# Antibody Fv design against a Paenibacillus acyl carrier protein

The target was an acyl carrier protein from Paenibacillus.

Target sequence: MLLMDVKKELGEVLSNGLASTQIQEELHDDTSLLRDIGLDSVQLIELVVAIEQRFGVAVFDDDLSPDLFDKYDRLCNYILNKVNAR

Starting Fv, numbered sequentially along each chain: VH: EVQLEESGGGLVTPGGSLRLSCAASGYTSFLYIMSWVRQTPEKRLEWVAFITDVGDTKSYPDTVKGRFTISRDDAKNTLYLQMSSLQSEDTAMYYCTRFAKRDGQYWGRGTTLTVSS VL: QAVVTQESALTTSPGETVTLTCRSSTGIDLERALVNWVQEKPDHLFTGLIGATNNRRAGVPVRFSGSLIGGKAALTITGAQTEDEAIYFCALFYSSLYVFGGGTKLTVL

Computed backbone of the complex, before any changes:
Amino acid sequence: MLLMDVKKELGEVLSNGLASTQIQEELHDDTSLLRDIGLDSVQLIELVVAIEQRFGVAVFDDDLSPDLFDKYDRLCNYILNKVNAR
Amino acid sequence: EVQLEESGGGLVTPGGSLRLSCAASGYTSFLYIMSWVRQTPEKRLEWVAFITDVGDTKSYPDTVKGRFTISRDDAKNTLYLQMSSLQSEDTAMYYCTRFAKRDGQYWGRGTTLTVSS
Amino acid sequence: QAVVTQESALTTSPGETVTLTCRSSTGIDLERALVNWVQEKPDHLFTGLIGATNNRRAGVPVRFSGSLIGGKAALTITGAQTEDEAIYFCALFYSSLYVFGGGTKLTVL
């Protein structure tokens, strides 16, 4: 799976349900899910669950930090690494 | 090693107020939920409040909304439940809980609230 | 109105495999919910066993496992022991709701 495939699929997860009413701009590599999109903690938990289901990966609690959600590119690279490591 | 200890339970008359406290310690992840869950005399578990780790979201069921307020003091690692307009149906054992996405729930030992004339 | 339904009681014997189930009413998608399992022992001792549907908490015996089966969440005890006699609750966190099942009393004879 390529990084661009992850960016497209994660964008669909965000746009098609979880944060569809909060997304008013294109998702850029530097987009912060916390600051720019404004996801709250409950929405972040739901996003992690959706990521696990969509990509078939396990996201460990110790991997979660504000930095992971601070840049779209960083979250997508994290997912890519999980997909390629399984 | 998450440890949770509730305090502040007691006997109150209907219409009264009480504040519960929960001292929390131990390692915790970024995204976690602290909550108050009660077990009624009928042995049912009911969530009565939760708050996210950063405090950006608070939620209550309709049964307590407007009467109960959850809050945190991060400097003291303490969770609070302010209860007012207490009714006999609020009689229960009250538990402080914490969970993160993958690490199921951690529970305290509970503190008893009895609402009686 | 989310309702979470569990068997009220089950009986098993030491060494046997038993499965407890947890299903939601309309409105909760178990594949998108956080599904937790909690054990209650006397006196009011609650222990989290399983998080995220199938993640066994450190220190929980390996005989406990969680899964989704046929539209239900399941807690399976493979090789039940007499100390597993307890009340087991499932809890669902979804869409800012936190809903507990009614609990299953497991008797081990």

Nothing was measured in a lab: every structure and every effect described here came from computational prediction.

## CDR-H2 and the target's D40–V42 stretch

Trial 1, VH F50W, left predicted binding essentially unchanged. The tryptophan rested against target V42 just as the phenylalanine had, and its larger ring found no additional partner. The starting design remained the template, the running best on which each trial was built.

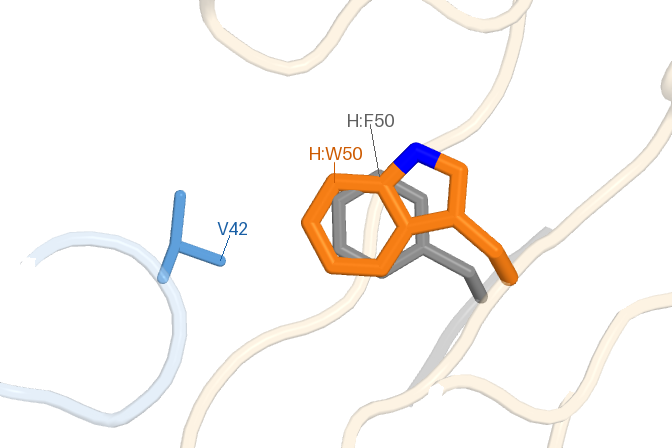
VH F50W beside target V42, with the old side chain in gray, the new one in orange and target residues in blue. Throughout, dashed lines are the polar contacts of just the one model drawn; the discussion ignores those that don't recur across predictions.

In trial 2, VH T52Y + VH D56L + VL E31L greatly reduced predicted binding. In the template, VH T52 lay against target S41, VH D56 hydrogen-bonded to that serine's side chain and backbone, and VL E31 touched target Q53. The variant could not be placed reliably on the target. Crowding by tyrosine or the loss of polar groups may have contributed, but no single replacement could be blamed.

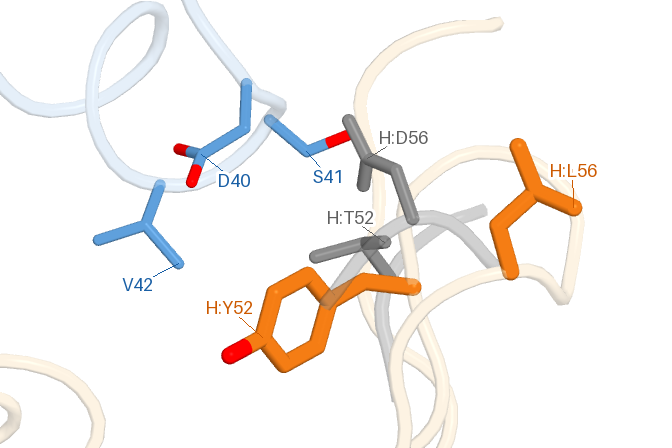
VH T52Y and VH D56L with target D40, S41 and V42.

VH D56N + VL E31D + VL L34R, in trial 3, reduced predicted binding. VH N56 let go of target S41, although VH D53 took over the hydrogen bonding. The shorter VL D31 hardly reached target Q53, and VL R34 pressed against target I45, which the leucine had only grazed. A charged group may have been poorly suited to that nonpolar surface.

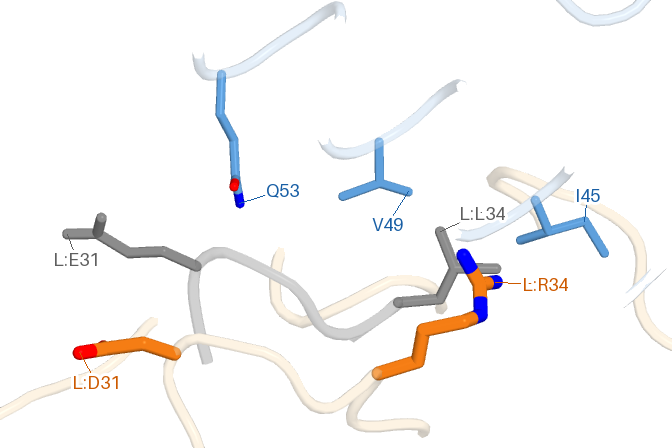
VL L34R and VL E31D with target I45, V49 and Q53.

Trial 4 combined VH Y27K + VH D56E + VH T57V, and predicted binding stayed about level. VH K27 turned a hydrogen bond with target D62 into a salt bridge, and VH V57 touched target D40 as well as V42. VH E56 lost its hold on target S41, while VH D53 and VH V54 bonded to it instead. The loop apparently had more than one way to hold this serine. The template was kept.

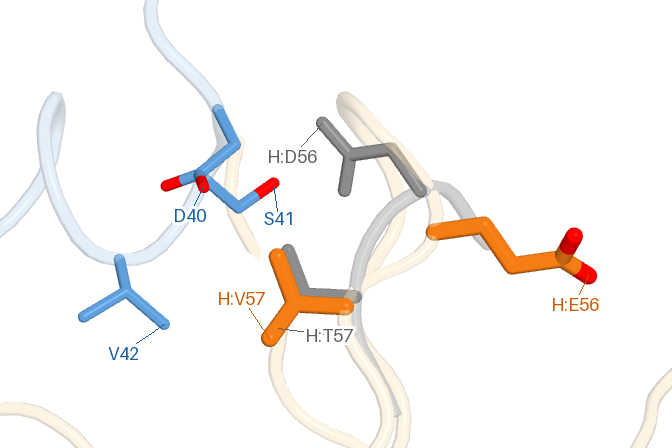
VH T57V and VH D56E with target D40, S41 and V42.

## The nonpolar face and CDR-L3

Predicted binding was sharply reduced by trial 5, VH F30L + VH A100N. VH F30 had spread across target L44, L64, S65, P66 and F69, whereas VH A100 had only brushed target D61. No dependable complex emerged. Losing the broad aromatic ring was a plausible cause, though the asparagine's effect was not separated from it.

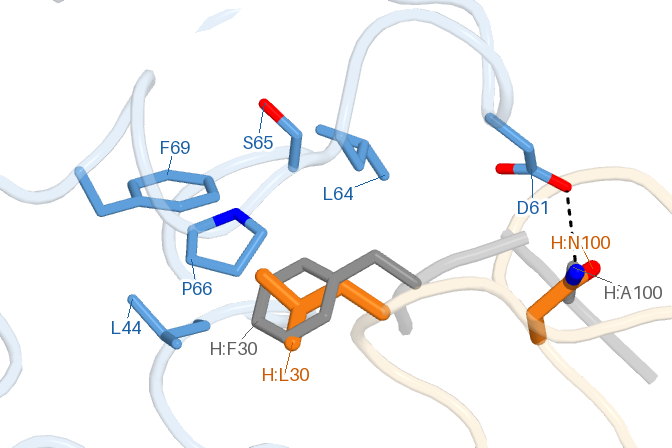
VH F30L and VH A100N with target L44, D61, L64, S65, P66 and F69.

With VH F50L in trial 6, predicted binding was little changed, and the template stayed. The leucine no longer held contact with target V42, and the hydrogen bonds to target S41 again passed from VH D56 to VH D53 and VH V54. Since both tryptophan and leucine were tolerated, the ring at VH 50 seemed dispensable.

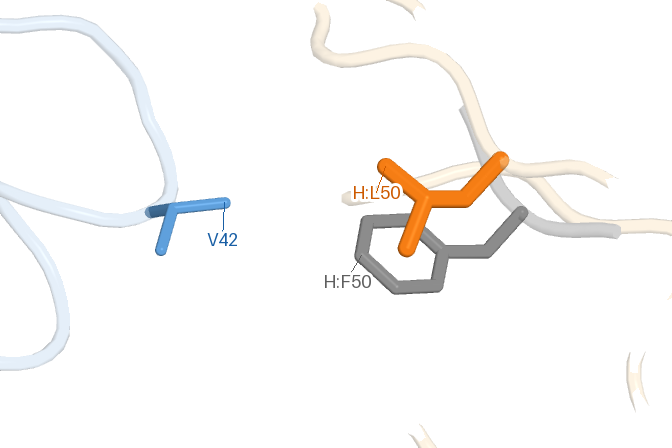
VH F50L beside target V42.

Trial 7, VL F93I, improved predicted binding and became the template. Both side chains contacted target V42, but the Fv settled into a shifted position. VH I33 now reached target V42 as VH T57 left it, and VH D53 succeeded VH D56 at target S41. The compact, branched isoleucine may have let the surrounding loops fit better around the valine.

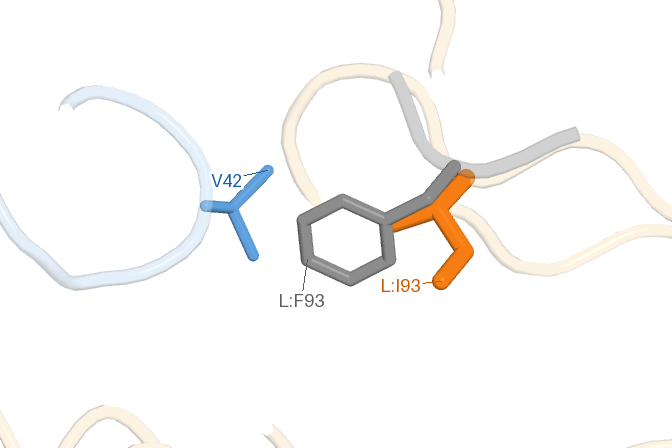
VL F93I beside target V42, with the old binder laid onto the new pose.

VH S29P + VL S95R followed in trial 8 and improved predicted binding, so both replacements were carried forward. Neither serine nor proline at VH 29 kept a consistent target contact. VL S95 had by then only skimmed target V42 and E46, while VL R95 hydrogen-bonded to target E46 through its own backbone. VH L31 also gained target F69, and VH I33 lost target I45. Proline may have stiffened CDR-H1, and arginine may have suited the acidic surroundings, but their contributions were not separated.

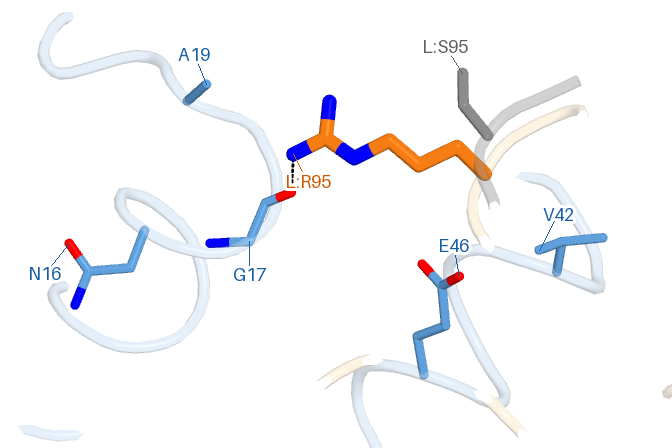
VL S95R with target N16, G17, A19, V42 and E46.

## CDR-H1 and the surrounding loops

Trial 9, VH L31Y + VL R95D, strongly reduced predicted binding. VH L31 had nestled among target S41, L44, I45 and F69. The tyrosine gave up target S41 and I45 and reached toward L64 and S65, bonding to the latter's backbone. VL D95 lost the bond to target E46. Both a poorer fit at VH 31 and repulsion between acids were possible explanations.

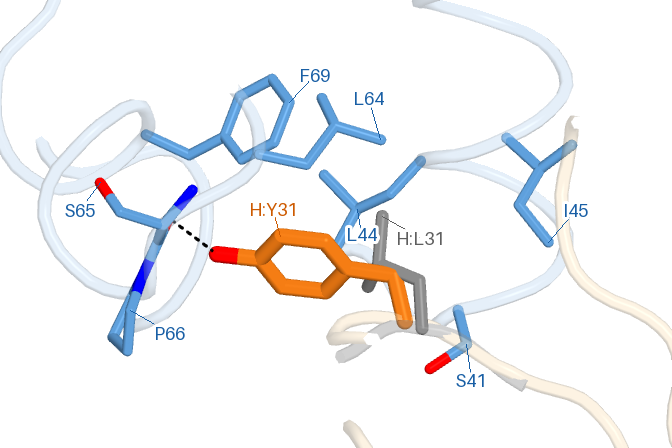
VH L31Y with target S41, L44, I45, L64, S65, P66 and F69.

In trial 10, VH D56G made no appreciable difference to predicted binding and was not retained. The aspartate had already left target S41 in trial 7, so removing its side chain sacrificed no lasting contact.

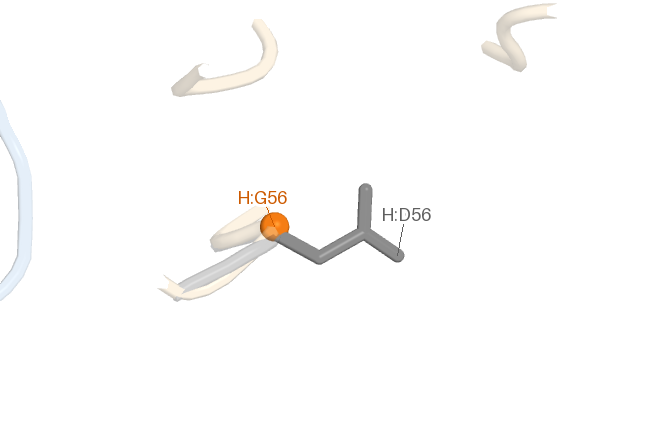
VH D56G, with no target residue close enough to be drawn.

The pair VL E31H + VL R95I reduced predicted binding in trial 11. VL H31 lost an already faint contact with target Q53. VL I95 leaned on target L18 and no longer bonded to E46, while VH R102 gained a salt bridge with target E52. The new contacts evidently did not compensate, perhaps because the area near target E46 preferred a positive partner.

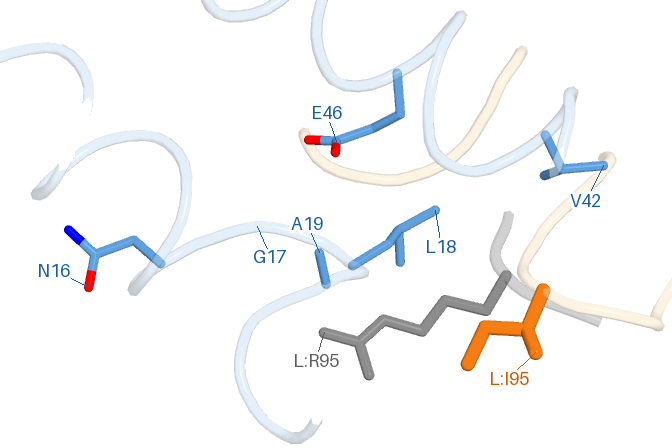
VL R95I with target N16, G17, L18, A19, V42 and E46.

Trial 12 introduced VH L31W + VL R95K, and predicted binding was heavily reduced. The lysine preserved both the positive charge and the backbone bond to target E46, making the tryptophan the likelier cause. VH W31 added target V48 and L64 but left S41, and neighboring VH F30 lost target F69. Together with trial 9, this suggested that a large ring at VH 31 fitted poorly even when it touched more of the target.

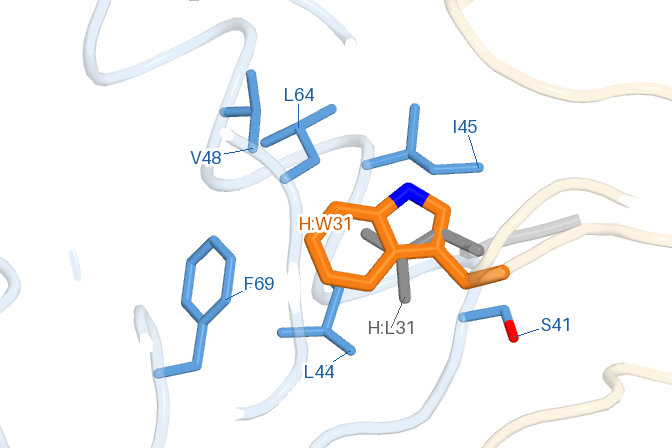
VH L31W with target S41, L44, I45, V48, L64 and F69.

## CDR-H3 and its neighbors

A large reduction in predicted binding came with trial 13, VH V54Y + VH K101F + VL E31T. VH Y54 kept its backbone bonds to target S41 but traded valine's packing against target D40, S41 and L44 for contact with target L34. VH F101 still covered target V48 and V49 but could not form lysine's salt bridge with E52. VL T31 gained a backbone bond to target Q53. The lost charge pair and the altered CDR-H2 packing were both plausible costs.

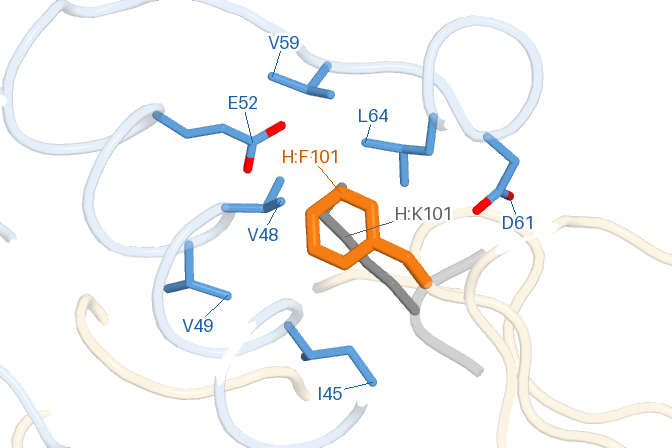
VH K101F with target I45, V48, V49, E52, V59, D61 and L64.

Trial 14, VH F99Y + VH K101R + VL R32S, left predicted binding roughly unchanged, so the template stood. VH R101 kept lysine's contacts and added packing against target I45, a salt bridge with D61 and a hydrogen bond to the V59 backbone. However, VH Y99 loosened its contact with target I45, and VL S32 lost arginine's bond to the target N16 backbone. Gains and losses may have canceled.

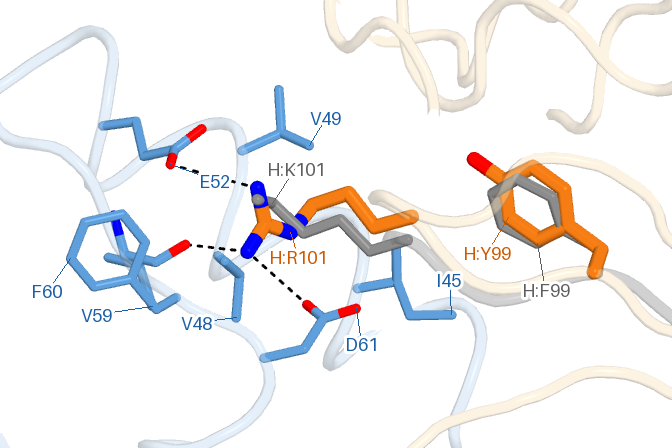
VH K101R and VH F99Y with target I45, V48, V49, E52, V59, F60 and D61.

For trial 15, VH D53Y + VH F99R + VH R102H, predicted binding was greatly reduced. VH Y53 retained the backbone bond to target S41 but lost the side-chain one. VH R99 scarcely touched target I45, which the phenylalanine had covered, and VL L34 lost target I45 and E46. VH H102 added target V59 and F60 to arginine's contact with D61, though histidine carries much less charge. Weaker coverage of target I45 was one possible reason among several.

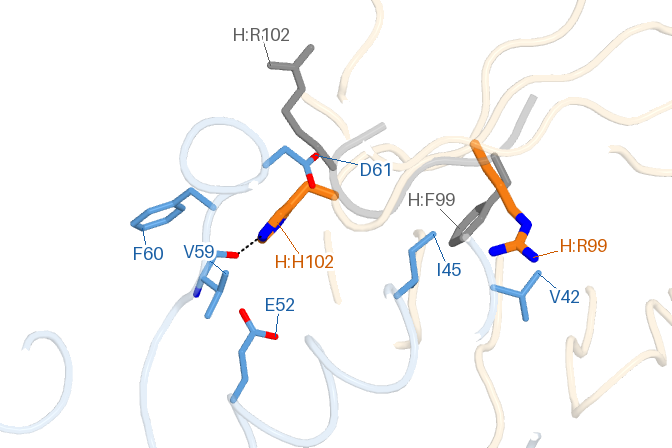
VH R102H and VH F99R with target V42, I45, E52, V59, F60 and D61.

VH L31D + VH F99L, in trial 16, also reduced predicted binding severely. Both original residues had contacted target I45, and the variant yielded no trustworthy arrangement. Placing a carboxylate among target L44, I45 and F69 would probably be costly, although the smaller side chain at VH 99 may have contributed.

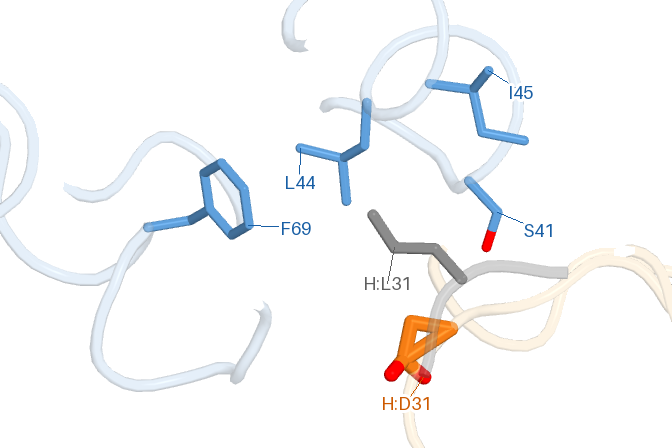
VH L31D with target S41, L44, I45 and F69.

Trial 17 brought together VH D53N + VH A100S + VH K101R and improved predicted binding, giving a new template. VH N53 kept both bonds to target S41 while removing a negative charge near target D40. VH S100, like the alanine, made no lasting contact. VH R101 repeated its trial 14 contacts, lying across target I45, V48 and V49 and pairing with both E52 and D61. Elsewhere, VL R95 moved from target E46 to A19. The arginine at VH 101 was an appealing explanation, but it was never tested alone.

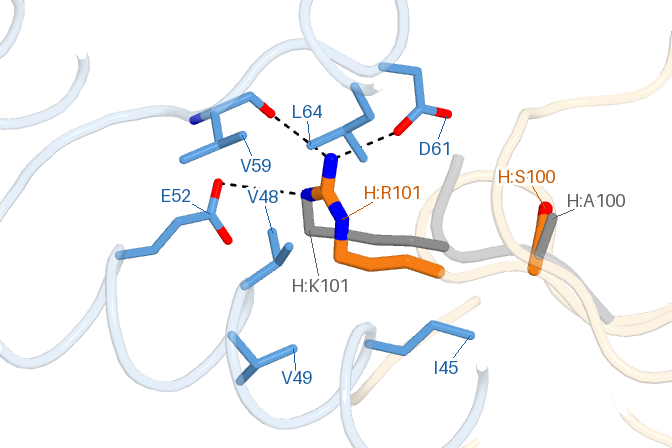
VH K101R and VH A100S with target I45, V48, V49, E52, V59, D61 and L64.

In trial 18, VL L34R alone reduced predicted binding and was not kept. The leucine had rested on target I45 and E46, whereas the arginine contacted only V49 and formed no salt bridge despite the nearby acids. VL R95 also lost target A19. In line with trial 3, this position seemed better served by a nonpolar side chain.

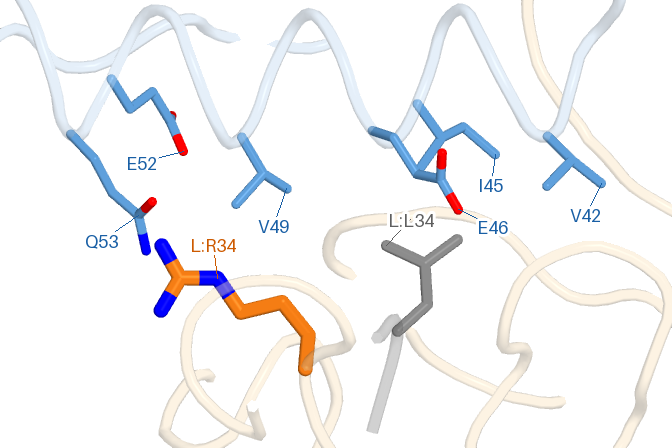
VL L34R with target V42, I45, E46, V49, E52 and Q53.

## The resulting Fv

The best design came from trial 17 and carried VH S29P + VH D53N + VH A100S + VH K101R + VL F93I + VL S95R. Its predicted binding was greatly improved over the start, and its interface was modelled with confidence.

Final sequence: VH: EVQLEESGGGLVTPGGSLRLSCAASGYTPFLYIMSWVRQTPEKRLEWVAFITNVGDTKSYPDTVKGRFTISRDDAKNTLYLQMSSLQSEDTAMYYCTRFSRRDGQYWGRGTTLTVSS VL: QAVVTQESALTTSPGETVTLTCRSSTGIDLERALVNWVQEKPDHLFTGLIGATNNRRAGVPVRFSGSLIGGKAALTITGAQTEDEAIYFCALIYRSLYVFGGGTKLTVL

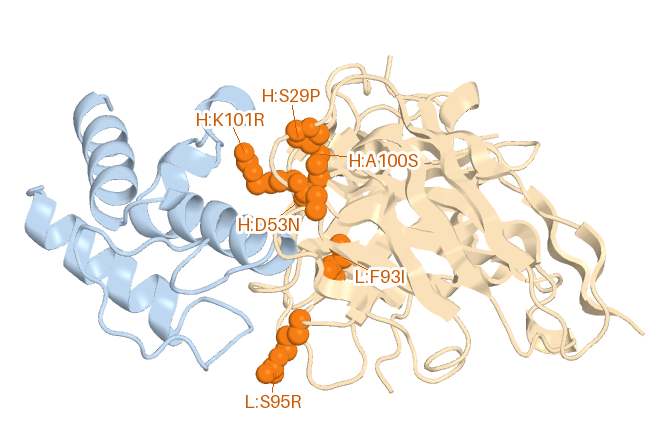
The final complex, with the target in pale blue, the binder in pale orange and side chains that differ from the start as orange spheres.

## What the target wants from a binder

The predictions favored well-fitted nonpolar side chains over the target's helical face. The best design used phenylalanine at VH 30 for target L64, P66 and F69, leucine at VH 31 for target L44 and I45, and leucine at VL 34 for target I45 and E46. At target V42, isoleucine was preferred to phenylalanine at VL 93, while VH 50 tolerated several sizes.

Around that face, the predictions favored polar partners. Target S41 was held by the CDR-H2 backbone and asparagine at VH 53, with a compact valine at VH 54. A long, positive side chain suited VH 101, where arginine covered target V48 and V49 and reached both E52 and D61. Arginine at VL 95, beside target A19, was also retained. Most of these preferences rested on combined replacements and were less certain than those at VL 93 and VL 34.

The predictions argued against arginine at VL 34 and, more tentatively, against large rings or an acid at VH 31, a smaller side chain at VH 30, and loss of the positive charge at VH 101 or VL 95. Extra contacts alone did not ensure better predicted binding, and positive charge appeared useful only where it left the nonpolar packing intact.